Interviewer: The target is a DUF995 domain-containing protein from Methylobacterium, possibly a single domain of it: MGTGRRAAAVTLLVLASGSAPTGEAFRQLTASEIRARLVGKEVTDDVHWAYRFEPGGRLHVVSLGRARDARWRIDGNGLCLEADCCVQVWMVGNRVEFRRSDGTLPDEGVLQAPARRP

The starting minibinder is: GEMRQESDFESEEEIELYFAFLQRLRLLARENGEAGAFRRKATPRTMLAAFRVFVRLLEELGDFSDEAQERVAREVYRELMQ

Co-folded model of the target and the binder:
């Protein structure tokens, strides 16, 4: 009867796992990884914008509820969106950052299956 | 909730102010090590509501300077994250 040890062990594991923020690190994607991860998918912040990446360099953009068609292309290990907006793609799990070389705050989003948009 | 729409705002000037406000909140989240928690709280509804409070507070102060915006954004952030 009685194994209070198991309750204590569970409590300790929960506490240990809840305080370790260092297991996540963004990593820059290569050109091949960008193609493999993004094509057929969308990246969105779920609040303001969504980019849907289609084969053949087609890009569907929704921003503040307005949709437009644009282009994407790979240049080296960079991703160029629309006219002259080129970024590095950094990821951890499905979280995405589009980072610029000028040090400005990256655009942050999540990679997901394409959502239906109005 | 749906994504924010241009019709949620009165003008291009207000849209610019909104995005500047959002950037201030994102920076605050990074500074406090709260980027994940902020992302979970930053929904279309909560961001518009936070912005309306931000604008209201600046209007009460009568001051839209960068210093006032930074100070008020910190207050709104604190309320959002508690």
């Amino acid at each position: 009867m009685g194994t209070g040890r198991r309750a204590a062990a569970v409590t300790l594991l929960v506490l240990a796992s809840g305080s370790a923020p260092t297991g996540e690190a963004f990593r820059q994607l290569t050109a091949s990884e960008i193609r493999a991860r993004l094509v057929g998918k969308e990246v969105t912040d779920d609040v303001h914008w969504a980019y849907r990446f289609e084969p053949g360099g087609r890009l569907h953009v929704v921003s503040l509820g307005r949709a437009r068609d644009a282009r994407w292309r790979i240049d080296g290990n960079g991703l160029c969106l629309e006219a002259d907006c080129c970024v590095q793609v950094w990821m951890v799990g499905n979280r995405v950052e589009f980072r610029r070389s000028d040090g400005t705050l990256p655009d942050e989003g999540v990679l997901q299956a394409p959502a239906r948009r109005p | 909730g749906e994504m924010r729409q241009e019709s949620d705002f009165e003008s291009e000037e207000e849209i610019e102010l909104y995005f500047a406000f959002l950037q201030r909140l994102r920076l605050l989240a990074r500074e406090n090590g709260e980027a994940g928690a902020f992302r979970r709280k930053a929904t279309p509804r909560t961001m518009l509501a936070a912005f309306r409070v931000f604008v209201r507070l600046l209007e009460e102060l009568g001051d839209f300077s960068d210093e006032a915006q930074e100070r008020v954004a910190r207050e709104v952030y604190r309320e959002l994250m508690q």

Designer: Every structure and binding effect we discuss is a computational prediction, not a measurement.

Interviewer: The first trial is F19L. In the binder's first helix, F19 rests against target H48 and L64. Does the substitution do anything to binding at all?

Designer: Yes, it is predicted to weaken it, so the starting design remains the incumbent, our best so far. No reliable pose emerges for the variant. Leucine may be too small to cover both target residues as the ring does.

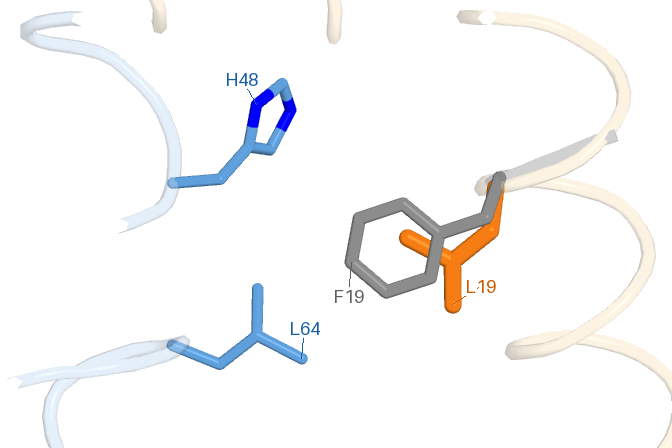
F19L overlaid on the earlier pose, with the old side chain gray, the new one orange, and target H48 and L64 blue. The close-ups each come from a single predicted structure, whose polar contacts are dashed; some don't hold up in repeat predictions, and the text doesn't count them.

Interviewer: Binder R39, in the second helix, touches target R95 despite their like charges. Does the R39Y variant bind more tightly than the incumbent?

Designer: No, predicted binding is weaker, and the binder's placement becomes uncertain. Removing an apparent repulsion is not enough, which suggests the arginine contributes something tyrosine lacks.

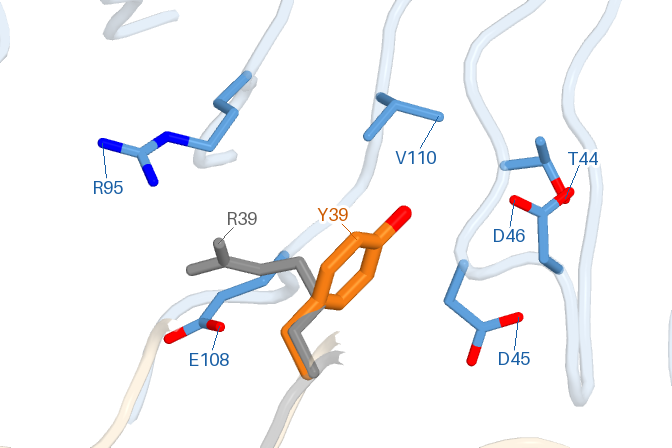
R39Y overlaid on the earlier pose, near target D45, R95 and E108.

Interviewer: M3, in the binder's opening loop, lies against target V47, H48, W49 and V62. Tell me whether M3F affects binding.

Designer: It doesn't appear to in the prediction, so methionine stays. Phenylalanine keeps those neighbours and adds target D46, A50 and R117. The site seems to have room for a ring, but the wider contact brings no clear benefit.

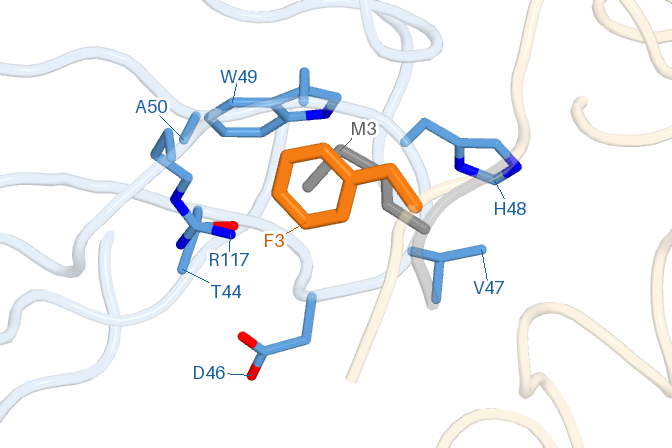
M3F among target D46, V47, H48, W49, A50 and R117, with the old binder overlaid on the new pose.

Interviewer: Back to the binder arginine beside target R95. Would R39N strengthen the grip?

Designer: No, it weakens the modelled grip, leaving no dependable pose to inspect. A small neutral amide may lack the reach or the charge this position needs.

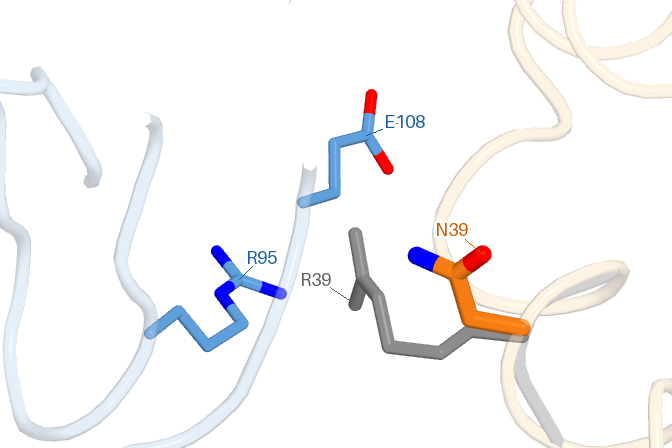
R39N overlaid on the earlier pose, with target R95 and E108.

Interviewer: Y18, in the binder's first helix, presses against target H48 and hydrogen-bonds to it. Does Y18E do anything to binding?

Designer: Yes, it weakens predicted binding, and the variant cannot be placed with confidence. Glutamate can accept a hydrogen bond, but it probably cannot replace the ring's broad contact with the histidine.

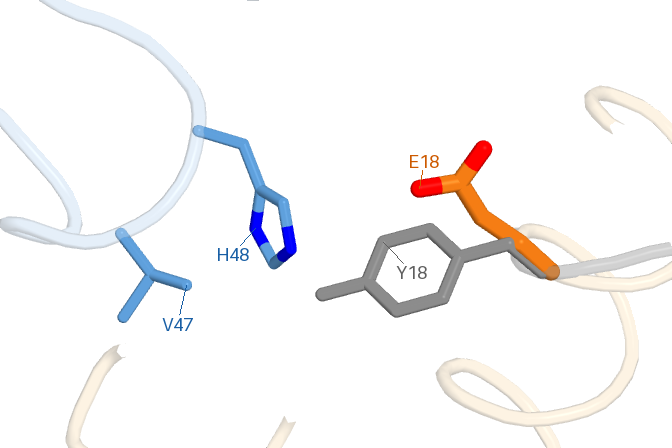
Y18E overlaid on the earlier pose, with target V47 and H48.

Interviewer: R39I puts a hydrophobic side chain where the binder's arginine meets target R95. Does this variant bind more tightly than the incumbent?

Designer: No, computed binding is weaker, with no trustworthy pose. Aromatic, polar and aliphatic replacements all fall short. Perhaps the positive charge is useful because acidic target E108 is also nearby.

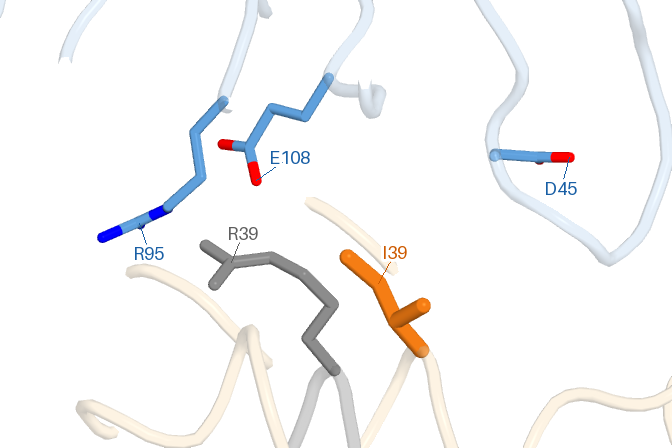
R39I with target D45, R95 and E108.

Interviewer: Binder Q5, in the opening loop, only grazes target L64 and G65. Tell me whether Q5F affects binding.

Designer: It seems to: predicted binding weakens. The pose is too uncertain to explain why. The binder residues on either side make backbone hydrogen bonds to the target, so a bulky ring might disturb that arrangement.

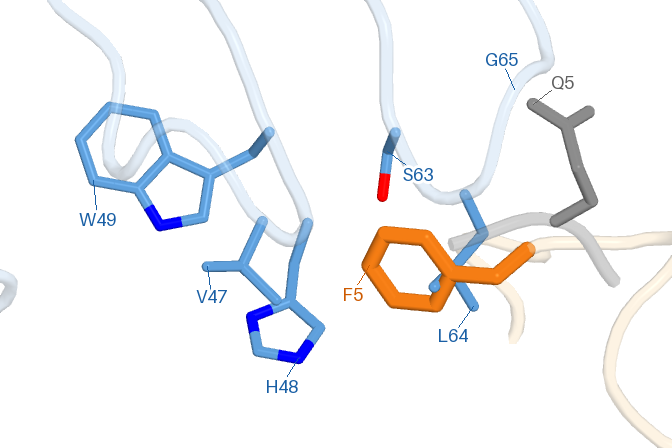
Q5F overlaid on the earlier pose, near target H48, S63, L64 and G65.

Interviewer: A42, in the loop between the binder's second and third helices, hardly reaches target V47. Would A42I strengthen the grip?

Designer: Yes, it strengthens modelled binding, and this variant becomes the incumbent. Isoleucine settles against target V47, plausibly filling a hydrophobic gap that alanine leaves open. Elsewhere, binder R39 gains a salt bridge to target E108, while binder L22 eases away from target H48.

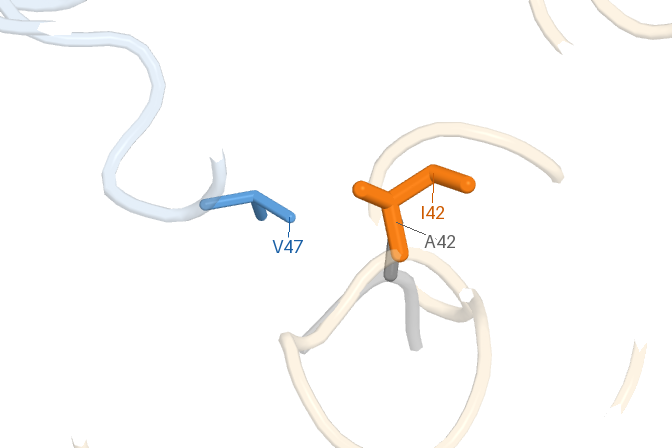
A42I beside target V47.

Interviewer: So L22, in the binder's first helix, now just brushes target H48. Does L22W do anything to binding?

Designer: Yes, it strengthens predicted binding greatly, and joins A42I in the incumbent. Tryptophan lies against target H48, and its large flat ring probably covers the histidine better than leucine can. The gain comes even though binder R39 loses its salt bridge and binder I42 loses its close contact with target V47.

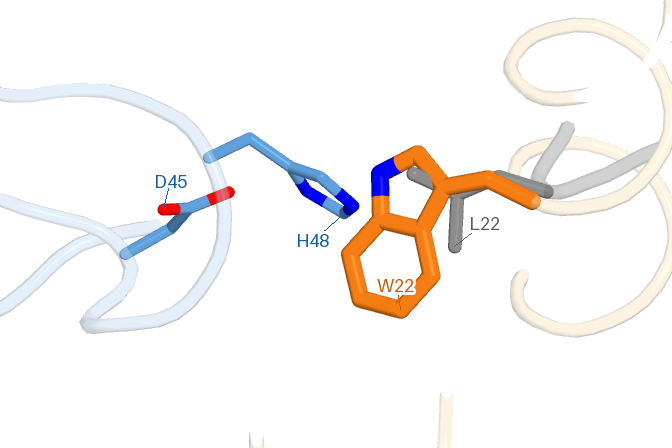
L22W with target D45 and H48.

Interviewer: Binder E6, in the opening loop, makes a backbone hydrogen bond with target L64 and lies along target R66, forming a salt bridge. Does the E6N variant bind more tightly than the incumbent?

Designer: No, binding is predicted to be weaker. Asparagine keeps the backbone bond and still touches target R66, with a hydrogen bond replacing the salt bridge. Lost charge need not be the whole cause: a small polar side chain may also offer too little nonpolar surface to compensate.

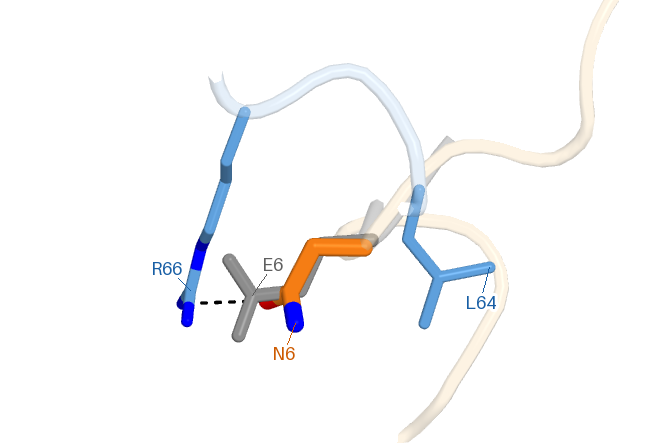
E6N with target L64 and R66.

Interviewer: Binder Y18 still has its ring contact and hydrogen bond with target H48. Tell me whether Y18Q affects binding.

Designer: It seems to: computed binding weakens sharply, and no convincing pose remains. Neutral glutamine loses ground as charged glutamate does, so the likely problem in both is the missing tyrosine ring and the hydroxyl it holds in place.

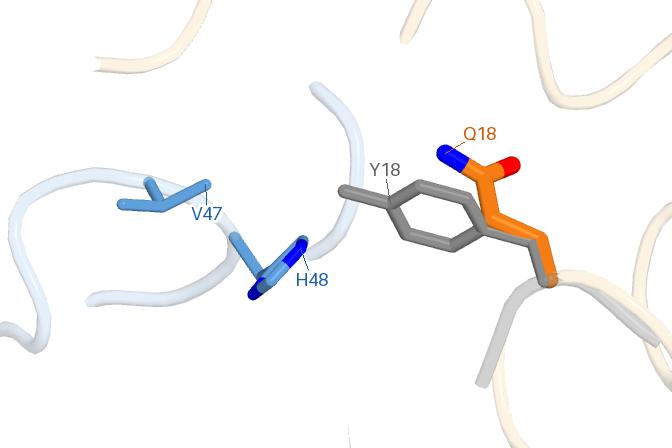
Y18Q overlaid on the earlier pose, with target V47 and H48.

Interviewer: R4, in the binder's opening loop, touches target H48 and forms backbone hydrogen bonds with target V47 and G65. Would R4L strengthen the grip?

Designer: Yes, it strengthens predicted binding, and is carried forward with A42I and L22W. The backbone bonds persist, leucine leans on target V47, and binder M3 gains contact with target L64. A compact nonpolar side chain probably suits these hydrophobic loop residues better than a long charged one.

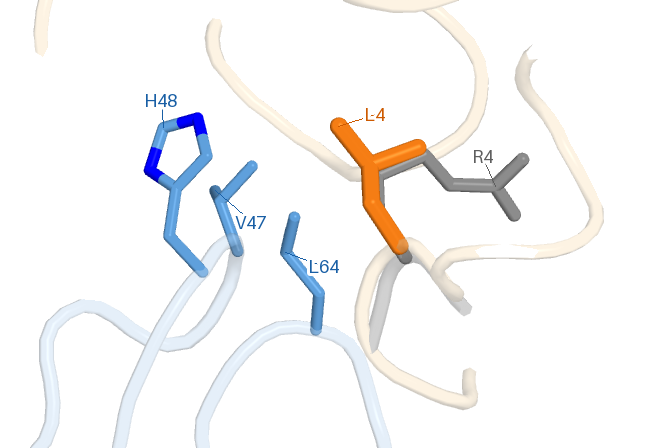
R4L with target V47, H48 and L64.

Interviewer: I15, in the binder's first helix, sits against target L64. Does I15F do anything to binding?

Designer: Yes, it weakens modelled binding. Phenylalanine still meets target L64, but the interface shifts. Binder Q5, W22 and R30 gain contacts with target G65, W49 and P106, respectively. Meanwhile binder M3 and E6 lose their packing against target L64, and E6 against target R66 too. The larger ring may crowd the opening loop out of its preferred fit.

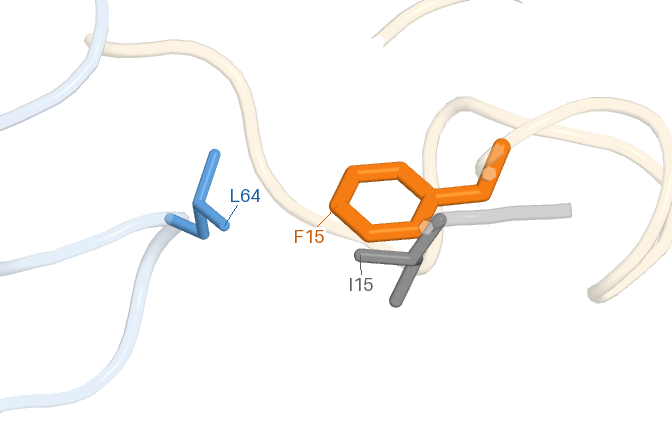
I15F beside target L64.

Interviewer: P44, in the binder's third helix, rests on target V47. Does the P44A variant bind more tightly than the incumbent?

Designer: No, predicted binding is essentially unchanged, and proline stays. Alanine only skims target V47, which suggests that this particular contact contributes little.

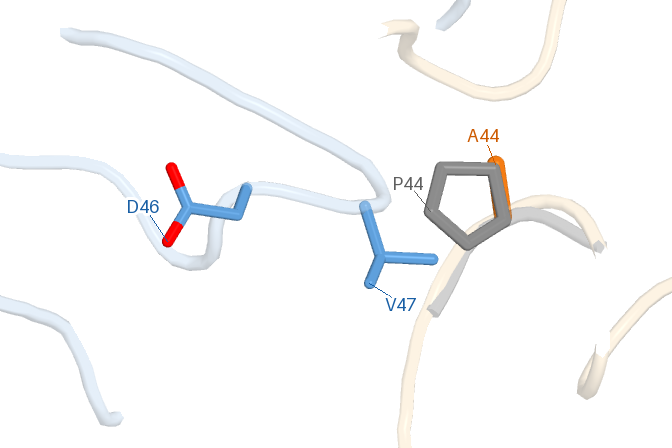
P44A with target D46 and V47.

Interviewer: Binder L4 contacts target V47 and holds the backbone bonds to V47 and G65. Tell me whether L4M affects binding.

Designer: It doesn't appear to in the model, so leucine is kept. Methionine preserves those interactions and also reaches target H48 and L64. Either hydrophobic side chain seems adequate while the backbone pairing holds.

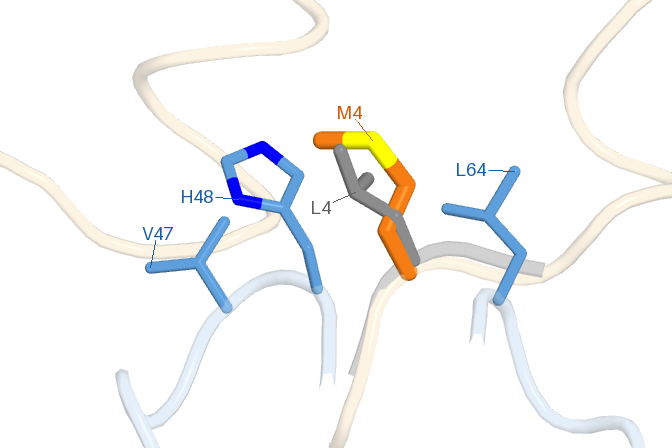
L4M with target V47, H48 and L64.

Interviewer: L27, in the binder's first helix, meets target L105. Would L27R strengthen the grip?

Designer: No, computed binding stays roughly where it is, and the incumbent stands. Arginine also touches target L105, perhaps using its hydrocarbon stem in place of leucine while its charged tip stays in water.

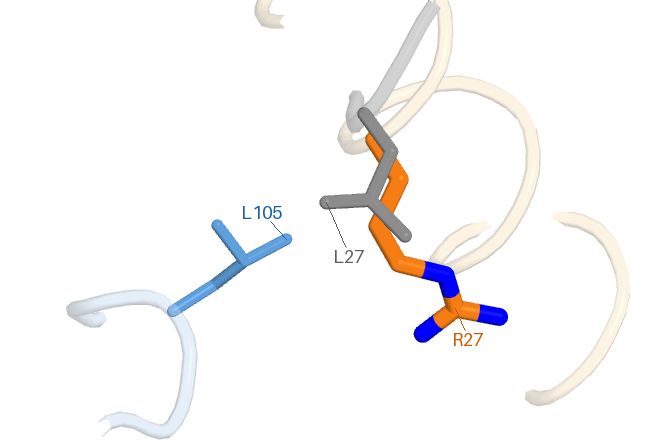
L27R beside target L105.

Interviewer: In the incumbent, binder E6 touches target L64 and R66, with a backbone bond to the first and a salt bridge to the second. Does E6I do anything to binding?

Designer: Not really, it is predicted to be neutral, so glutamate remains. Isoleucine keeps the backbone bond and both contacts without the salt bridge. Its nonpolar surface may make up for the charge in a way asparagine cannot.

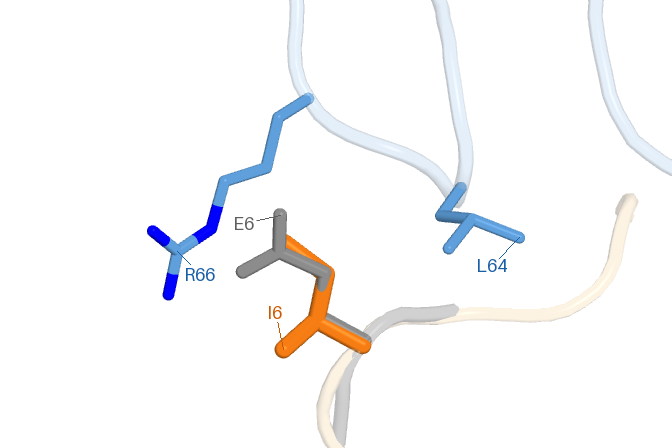
E6I with target L64 and R66, the old binder overlaid on the new pose.

Interviewer: Binder R39 still sits against target R95, now in a design carrying three substitutions. Does adding R39Y here give tighter binding than the incumbent?

Designer: No, predicted binding is weaker. Tyrosine lies against target E108, and binder R26 loses its salt bridge to that residue. Binder M3 and I15 also lose contact with target L64. As with the other replacements, giving up a positive charge near E108 may be costly, and here the ring may unsettle its neighbours too.

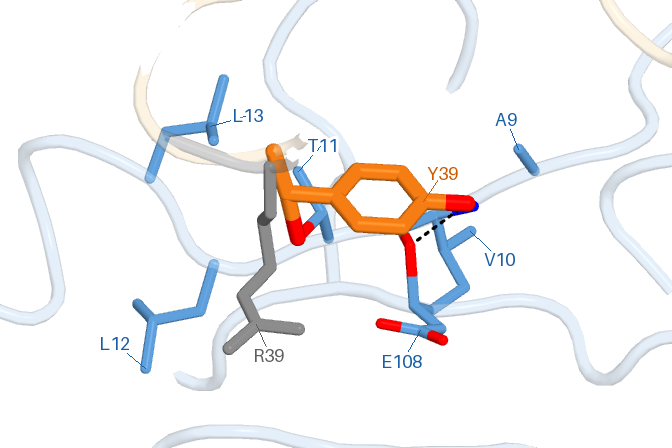
R39Y with target E108 and the stretch from A9 to L13.

Interviewer: Which design is best overall?

Designer: The incumbent carrying R4L, L22W and A42I, which is predicted to bind far better than the start and has a confidently modelled interface. Its sequence is: GEMLQESDFESEEEIELYFAFWQRLRLLARENGEAGAFRRKITPRTMLAAFRVFVRLLEELGDFSDEAQERVAREVYRELMQ

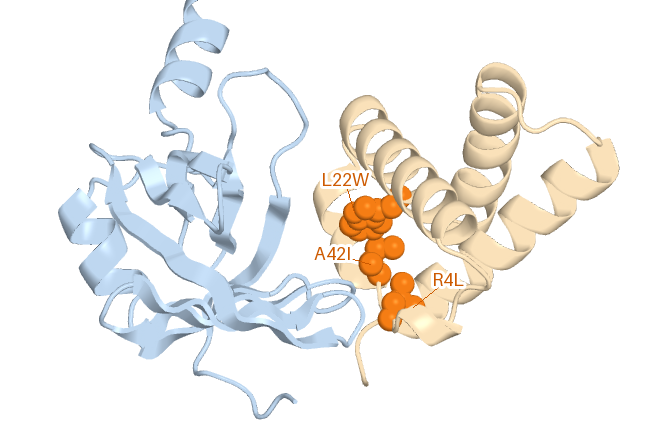
The whole final complex, with the target pale blue, the binder pale orange, and side chains that differ from the start as orange spheres.

Interviewer: What does this target want from a binder?

Designer: The predictions favor aromatic rings around target H48: a hydrogen-bonding tyrosine at binder position 18, phenylalanine at 19, and tryptophan at 22, which gives the largest single gain. They also favor an opening loop whose backbone pairs with target V47, G65 and L64. That binder loop takes methionine or phenylalanine at 3, leucine or methionine at 4, and glutamate or isoleucine at 6. Isoleucine is preferred to alanine at binder position 42, although its contact with target V47 does not persist in the final model.

Near target E108, they favor keeping binder R39. Binder R26 forms a salt bridge there, though no trial tests it directly. Binder positions 27 and 44 look more forgiving, accepting arginine and alanine respectively.

The binder changes to avoid are trading away the rings at 18 or 19, putting phenylalanine at 5 or 15, using asparagine at 6, and replacing R39 merely because a like charge sits nearby. Touching more target residues does not by itself improve predicted binding.